Biochemist: The target is a response regulator of the LytR/AlgR family from Actinomyces, possibly just one domain of it.

Target sequence: MKVTISIDPGLHETEVEVRAAALDEEVRRIESALTGLGAAPRLTATAGDRTVLLDPRRVLRFYTRDKKVLAQDAAGHWQVHHRLHELESMLPARDFIRINQGEIVNLAQVAFLDLSGTGTIGIQLKDGTRCFVSRRSIPRFKASLGL

Starting minibinder: QFEEPKKFANRFLFPMIRLRREANPDSESSSSQEFSELRQELWDEIQEFVSEAREMEKKNASPEEFEKLREKYEERFLDLIDKLKEVLERIKQQ

Co-folded model of the target and the binder:
């Protein structure tokens, strides 16, 4: 395995590029090691014929619609190929909170909490999207805030 | 002239949520326990404010009555936020 380090003062964060002839076990071990350094996992997602790798840190929420799970980010809505309970296991629990049966929100992307409702908590995301914490989910939501 | 109760409450919820990311969640230090207790206290005070504001809305309270309610809670909320920041600085210096 050949390793090269290049310093570019113009970068805003460290970049890692893995170049290989095939997606093999060596590449998978490298990805696992990088994830172990605290990087959030990348998610394969689709919209029509387009496939992208999503950074979960930029995702505002995951939600169900028409039996699909969608990730919403600044660029749009993308189908991810995981169930919500799988996403809960894969993503950092302190940042990605299940708020009802159909939605996981990224707490870092919350702009506004509305506590005025009886038995629910309203959420507005940074793009203006509104969601609600179900009455059943409130204890878990509070625990995720360290309450 | 008068800030909506929801907007007022969020001026203090947002700092509380943001500050949690700077604390060590696995720490059992007295400072980490104090941080958690202050956050719970602020949450409870905000819930109380929201409950009182809802009751005033049901009674068609005047804008002056809402302003008195906000003044009653604002000093307490600011005090709790300042305490949270002080405790967080102690945690970060460890």
């Amino acid at each position: 395995m050949k390793v090269t380090i290049s310093i570019d003062p113009g970068l805003h964060e460290t970049e890692v590029e893995v170049r290989a002839a095939a997606l093999d076990e060596e590449v998978r071990r490298i990805e696992s090691a990088l994830t172990g350094l605290g990087a959030a996992p990348r998610l394969t997602a689709t919209a029509g014929d387009r496939t992208v790798l999503l950074d979960p840190r930029r995702v505002l929420r995951f939600y169900t619609r028409d039996k699909k799970v969608l990730a919403q980010d600044a660029a749009g809505h993308w189908q991810v190929h995981h169930r919500l309970h799988e996403l809960e296991s894969m993503l950092p629990a302190r940042d990605f909170i299940r708020i009802n049966q159909g939605e996981i929100v990224n707490l870092a992307q919350v702009a506004f909490l509305d506590l005025s409702g009886t038995g629910t908590i309203g959420i507005q995301l940074k793009d203006g999207t509104r969601c609600f914490v179900s009455r059943r989910s409130i204890p878990r939501f509070k625990a995720s805030l360290g309450l | 002239q008068f800030e909506e109760p929801k907007k007022f409450a969020n001026r203090f919820l947002f700092p509380m949520i943001r500050l949690r990311r700077e604390a060590n969640p696995d720490s059992e230090s007295s400072s980490s326990q104090e941080f958690s207790e202050l956050r719970q206290e602020l949450w409870d005070e905000i819930q109380e404010f929201v409950s009182e504001a809802r009751e005033m809305e049901k009674k068609n309270a005047s804008p002056e009555e809402f302003e008195k309610l906000r003044e009653k809670y604002e000093e307490r909320f600011l005090d709790l936020i300042d305490k949270l920041k002080e405790v967080l600085e102690r945690i970060k210096q460890q």

Structural biologist: Every structure and binding change here is a computational prediction rather than an observation.

Biochemist: Is predicted binding lower or higher after N10D and P25N in the binder?

Structural biologist: Much lower. Asn10, in the first helix, lies against the target's Phe112 and Leu113 and hydrogen-bonds to the Leu113 backbone. Loop residue Pro25 only grazes the target's Arg94. The candidate has no reliable placement. Aspartate lacks asparagine's hydrogen-bond donor, which may matter, but the two changes can't be separated.

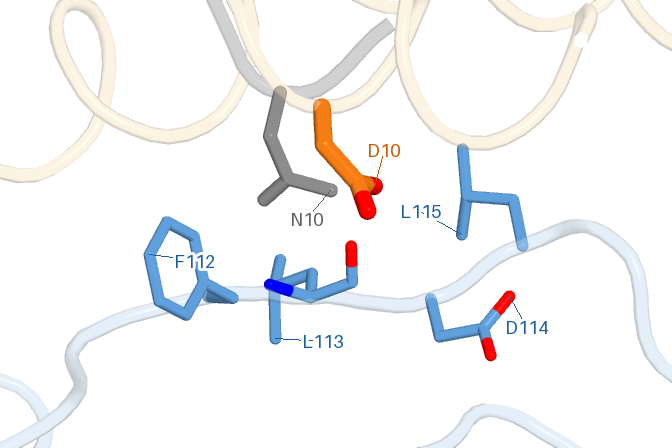
N10D near the target's Phe112 and Leu113, with the old side chain gray, the new one orange and target residues blue. Here and below, any dashes link polar atoms that lie close in one sampled model; the discussion ignores those that don't recur across predictions.

Biochemist: Assume I17T and R39E are introduced instead. Is binding predicted to drop?

Structural biologist: Yes, sharply, and the binder's position becomes uncertain. Ile17, in the first helix, rests on the target's Leu107 and Leu145, while Arg39, in the second, hydrogen-bonds to the Leu145 backbone. Threonine offers less hydrophobic surface and glutamate cannot donate that bond, so either could contribute.

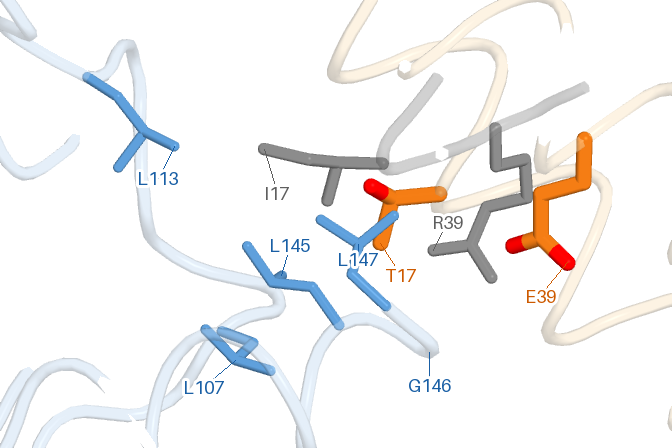
I17T and R39E with the target's Leu107, Leu145 and Gly146.

Biochemist: Is the modelled binder worse with F14I and V50I than the starting design?

Structural biologist: No, it is predicted to bind far better and becomes the current lead. In the first helix, Phe14 only brushes the target's Val110 and Ala111, whereas Ile14 settles against Ala111. In the second, Val50 meets the target's Leu115 and Ser116, and Ile50 keeps Ser116. The binder's Phe2 also reaches that serine, and its Arg18 nears the target's like-charged Lys126. Compact isoleucine may fit the target's strand better than a ring, though the credit belongs to the pair.

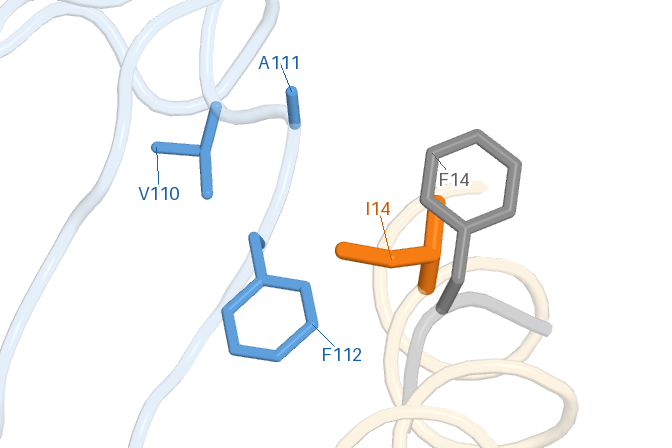
F14I beside the target's Val110, Ala111 and Phe112.

Biochemist: On that lead, do I46V, R54K and L78D lower or raise predicted binding?

Structural biologist: They raise it, and all three are carried forward. In the second helix, Lys54 preserves arginine's contact and backbone hydrogen bond with the target's Ser116, and Val46 skims the target's Leu115 as isoleucine does. Position 78, in the third helix, has no lasting target contact either way. The contacts don't explain this gain.

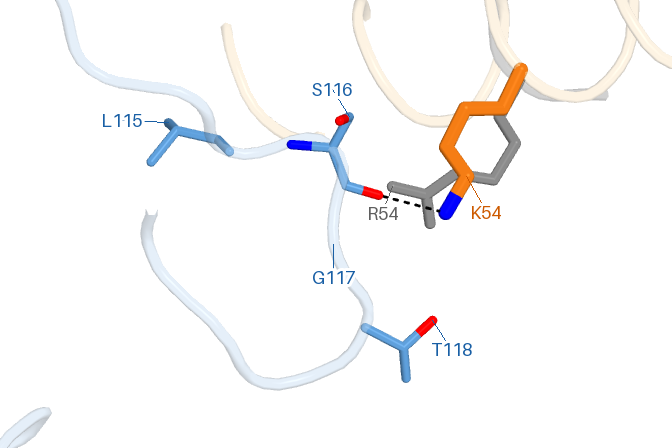
R54K beside the target's Ser116 and Gly117.

Biochemist: Suppose we add R20D, Q40S and Q47F. Is binding expected to drop?

Structural biologist: Yes, steeply, with no dependable arrangement of the complex. Arg20, in the first helix, hydrogen-bonds with the target's Arg94 and Ser144 and leans on Leu145. In the second helix, Gln40 contacts the target's Leu147 and Gln47 grazes Leu115. Short, acidic aspartate probably cannot replace arginine's reach, but the other changes may hurt too.

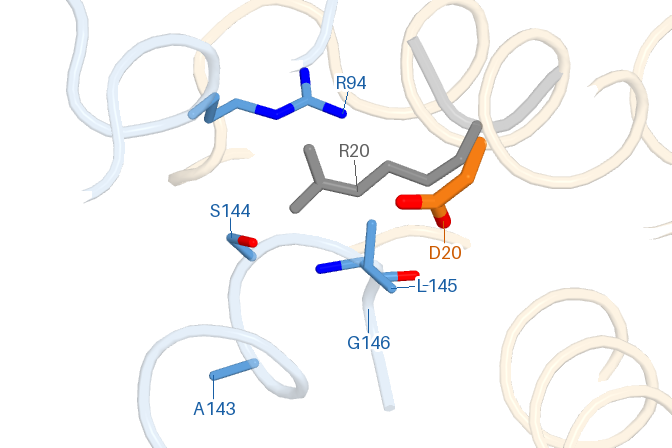
R20D, laid onto the earlier design's pose, near the target's Arg94, Ser144 and Leu145.

Biochemist: Is the binder predicted to be worse than the current lead after N10L, I50L and K54Y?

Structural biologist: Yes, far worse, and it can't be placed with confidence. Leucine has no amide for Asn10's bond to the target's Leu113, while the other changes alter two side chains meeting the target's Ser116. Disturbing both sites may be too much.

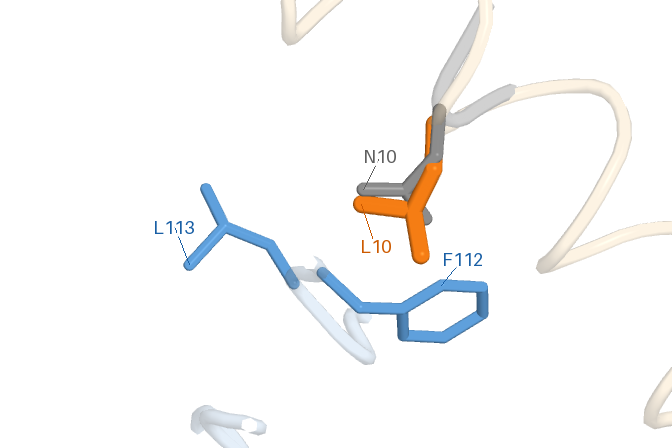
N10L, laid onto the earlier design's pose, with the target's Phe112 and Leu113.

Biochemist: Does predicted binding go down or up with N10F and A23R?

Structural biologist: Down, by a lot. Phe10 touches the target's Phe112, Leu113 and Asp114 but loses the hydrogen bond, and the binder's Lys6 leaves Phe112. In the loop, Ala23's backbone bond to the target's Arg94 gives way to a glancing contact from Arg23. The binder's Leu13 and Gln47 gain contacts, but extra packing apparently doesn't make up for the lost bonds.

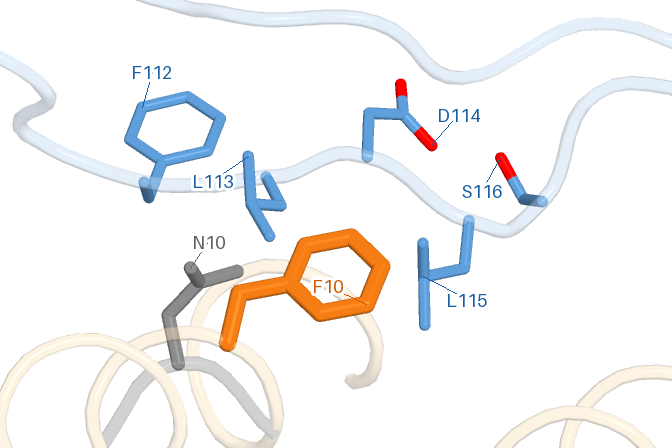
N10F against the target's Phe112, Leu113 and Asp114.

Biochemist: Assume L13Y and R21G, both in the first helix. Is binding predicted to fall?

Structural biologist: Yes, greatly. Leu13 contacts the target's Leu115, and Tyr13 adds Leu113, but the binder's Trp43 loses the target's Ile121 and Lys142. Glycine gives up Arg21's salt bridge to the target's Asp95 and its contact with Ala108. Tyrosine may crowd the tryptophan, and glycine may loosen the helix.

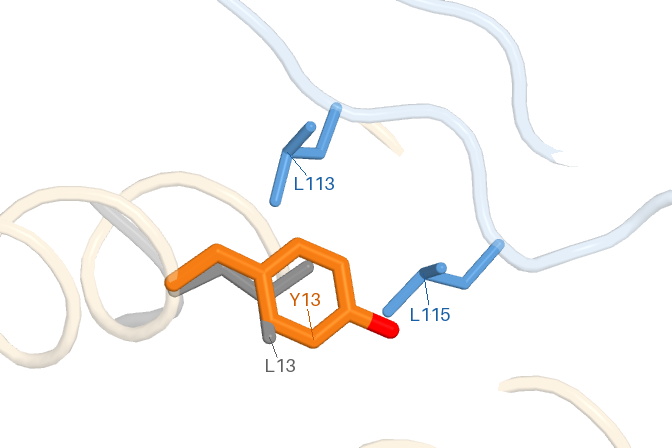
L13Y beside the target's Leu113 and Leu115.

Biochemist: Do I14M and V46N make a worse binder than the current lead?

Structural biologist: Yes, it is predicted to bind worse. Met14 adds the target's Val110 to the Ala111 contact, Asn46 skims the target's Leu115 much like valine, and the binder's Arg18 moves away from the target's Lys126. None of that explains the loss, though asparagine is generally a poor helix former.

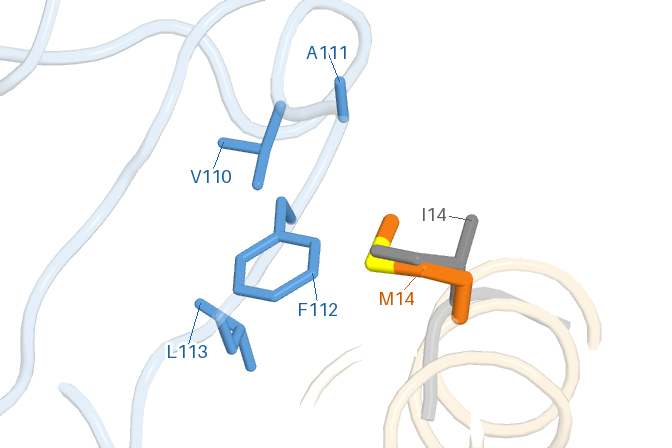
I14M beside the target's Val110 and Ala111.

Biochemist: Is computed binding lower or higher after F2V and K54E?

Structural biologist: Neither; it is essentially the same, so the current lead stays. Val2, at the start of the first helix, loses phenylalanine's contact with the target's Ser116, and Glu54 bonds to the target's Gly117 backbone instead of Ser116. The binder's Trp43 gains the target's Leu113, while its Leu13 loses Leu115. This target loop seems to accept alternative partners.

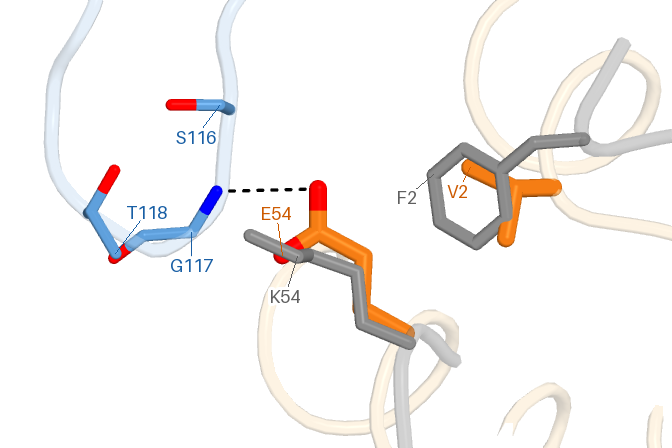
F2V and K54E near the target's Ser116 and Gly117.

Biochemist: Say we introduce R20K, R21S and I50L. Is binding predicted to drop?

Structural biologist: Yes, it is predicted to drop. Lys20 keeps hydrogen bonds to the target's Arg94 and Ser144 but no longer rests on Leu145. Ser21 loses the salt bridge and any lasting contact. Leu50 shifts from the target's Ser116 to Leu115, and the binder's Lys54 lets go of Ser116. Although the binder's Gln47 gains Leu115, the combined losses plausibly dominate.

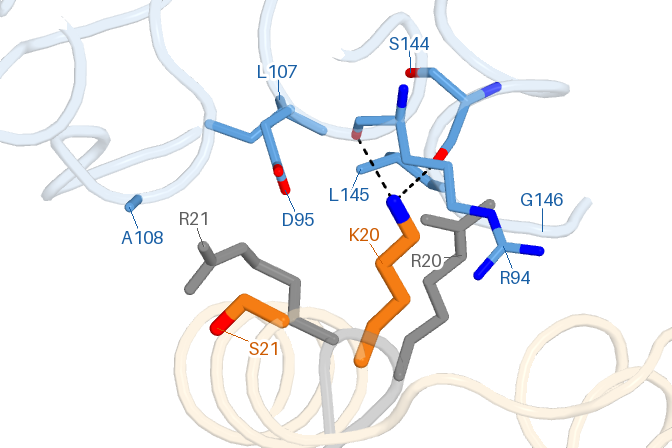
R20K and R21S with the target's Arg94, Asp95, Ser144 and Leu145.

Biochemist: Is the binder worse than the current lead after I14V and R21L?

Structural biologist: No, it is predicted to bind about the same, and neither change is kept. Val14 only brushes the target's strand around Ala111, and the binder's Lys54 loses its packing against the target's Ser116. Leu21 trades the salt bridge for hydrophobic contact with the target's Leu107, retaining Ala108. Glycine and serine offer neither, suggesting position 21 needs a substantial side chain more than a charge.

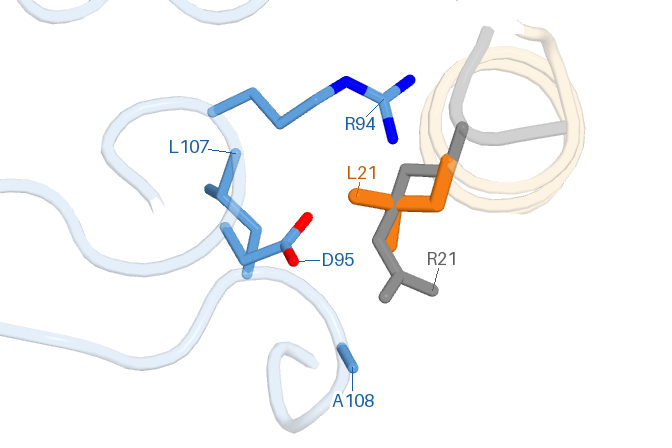
R21L near the target's Asp95, Leu107 and Ala108.

Biochemist: Which way does predicted binding move with R20E and V46M?

Structural biologist: Far lower, with no trustworthy placement. Val46 makes only light contact with the target's Leu115, though methionine could crowd it. Glutamate at 20 might seem a good match for the target's Arg94, yet it cannot donate arginine's hydrogen bond to the target's Ser144 backbone. That may matter more than relieving the repulsion between two arginines.

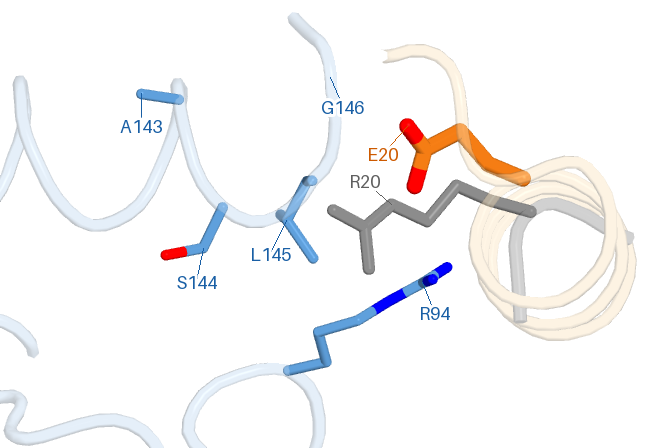
R20E near the target's Arg94, Ser144 and Leu145.

Biochemist: Assume N10F, R20F and R21F together. Is binding expected to fall?

Structural biologist: Yes, severely, and the complex has no well-defined arrangement. The rings remove side-chain bonds to the target's Leu113, Ser144 and Asp95 at once. Hydrophobic bulk seems a poor substitute for those polar links, although no single change can be blamed.

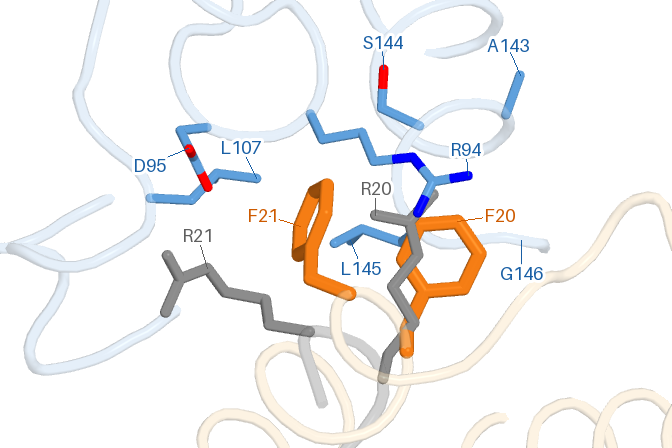
R20F and R21F near the target's Arg94, Asp95 and Leu145.

Biochemist: Is the binder worse than the current lead with K6R and R39F?

Structural biologist: No, predicted binding is about level, and the lead stands. In the first helix, Arg6 keeps lysine's contact with the target's Phe112 and salt bridge to Asp114, adding a hydrogen bond to Ser116. Phe39 exchanges bonds to the target's Leu145 and Gly146 backbone for packing against Leu145 and Leu147. The binder's Arg20 picks up a bond to Leu145, while its Trp43 loses the target's Lys142. Gains and losses appear to cancel.

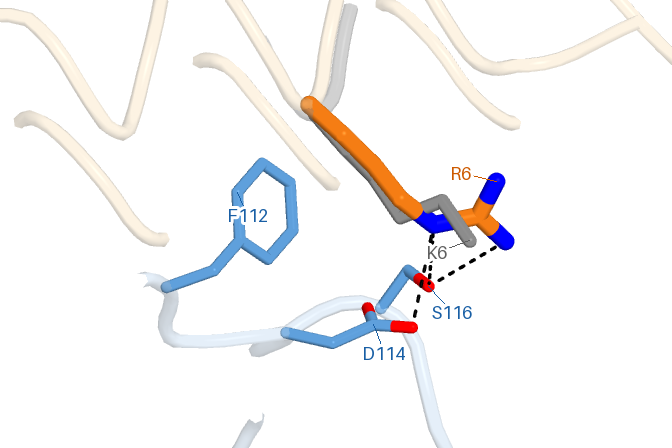
K6R with the target's Phe112, Asp114 and Ser116.

Biochemist: Is predicted binding lower or higher after Q47E and E74K?

Structural biologist: Higher, and both are kept. Glu47 grazes the target's Leu115 just as glutamine does, and position 74, in the third helix, stays off the interface. Elsewhere, the binder's Arg21 gains a backbone hydrogen bond with the target's Arg94, and its Trp43 adds the target's Leu113. The benefit may be indirect, since neither changed residue gains a contact.

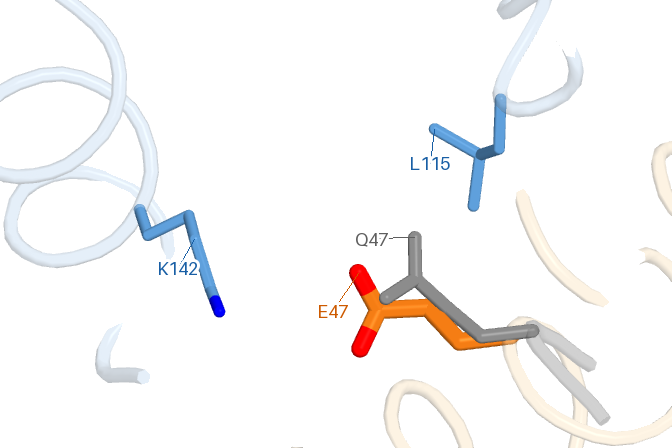
Q47E near the target's Leu115 and Lys142.

Biochemist: Which design is best overall?

Structural biologist: That one, predicted to bind far better than the start, with a confidently modelled interface. It carries F14I, I46V, Q47E, V50I, R54K, E74K and L78D.

Final sequence: QFEEPKKFANRFLIPMIRLRREANPDSESSSSQEFSELRQELWDEVEEFISEAKEMEKKNASPEEFEKLREKYKERFDDLIDKLKEVLERIKQQ

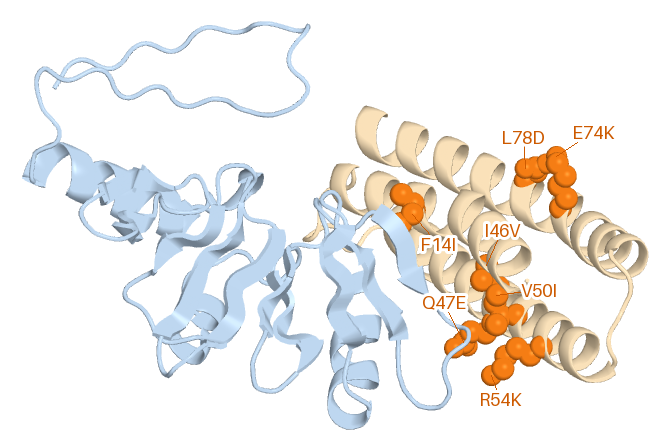
The whole final complex, with the target pale blue, the binder pale orange and side chains that differ from the start as orange spheres.

Biochemist: What does this target want from a binder?

Structural biologist: The predictions favor two helices combining hydrophobic packing with hydrogen bonds to the target's backbone. Trp43, never varied, spans the target's Leu113, Leu115, Ile121, Lys142, Leu145 and Leu147. The binder's Leu13, Ile14, Ile17 and Ile50 supply medium-sized aliphatic side chains, and its Asn10 and Arg20 supply bonds to the target's Leu113, Arg94 and Ser144. Every candidate replacing Asn10 or Arg20 fares worse, though always alongside other changes.

The predictions also favor a positive binder residue at 6, facing the target's Asp114, and arginine or leucine at 21. Arginine or phenylalanine appears acceptable at 39, and lysine or glutamate at 54. They argue against acids or aromatic rings at 10 and 20, very small residues at 21, and extra bulk at 13 that might displace the binder's tryptophan.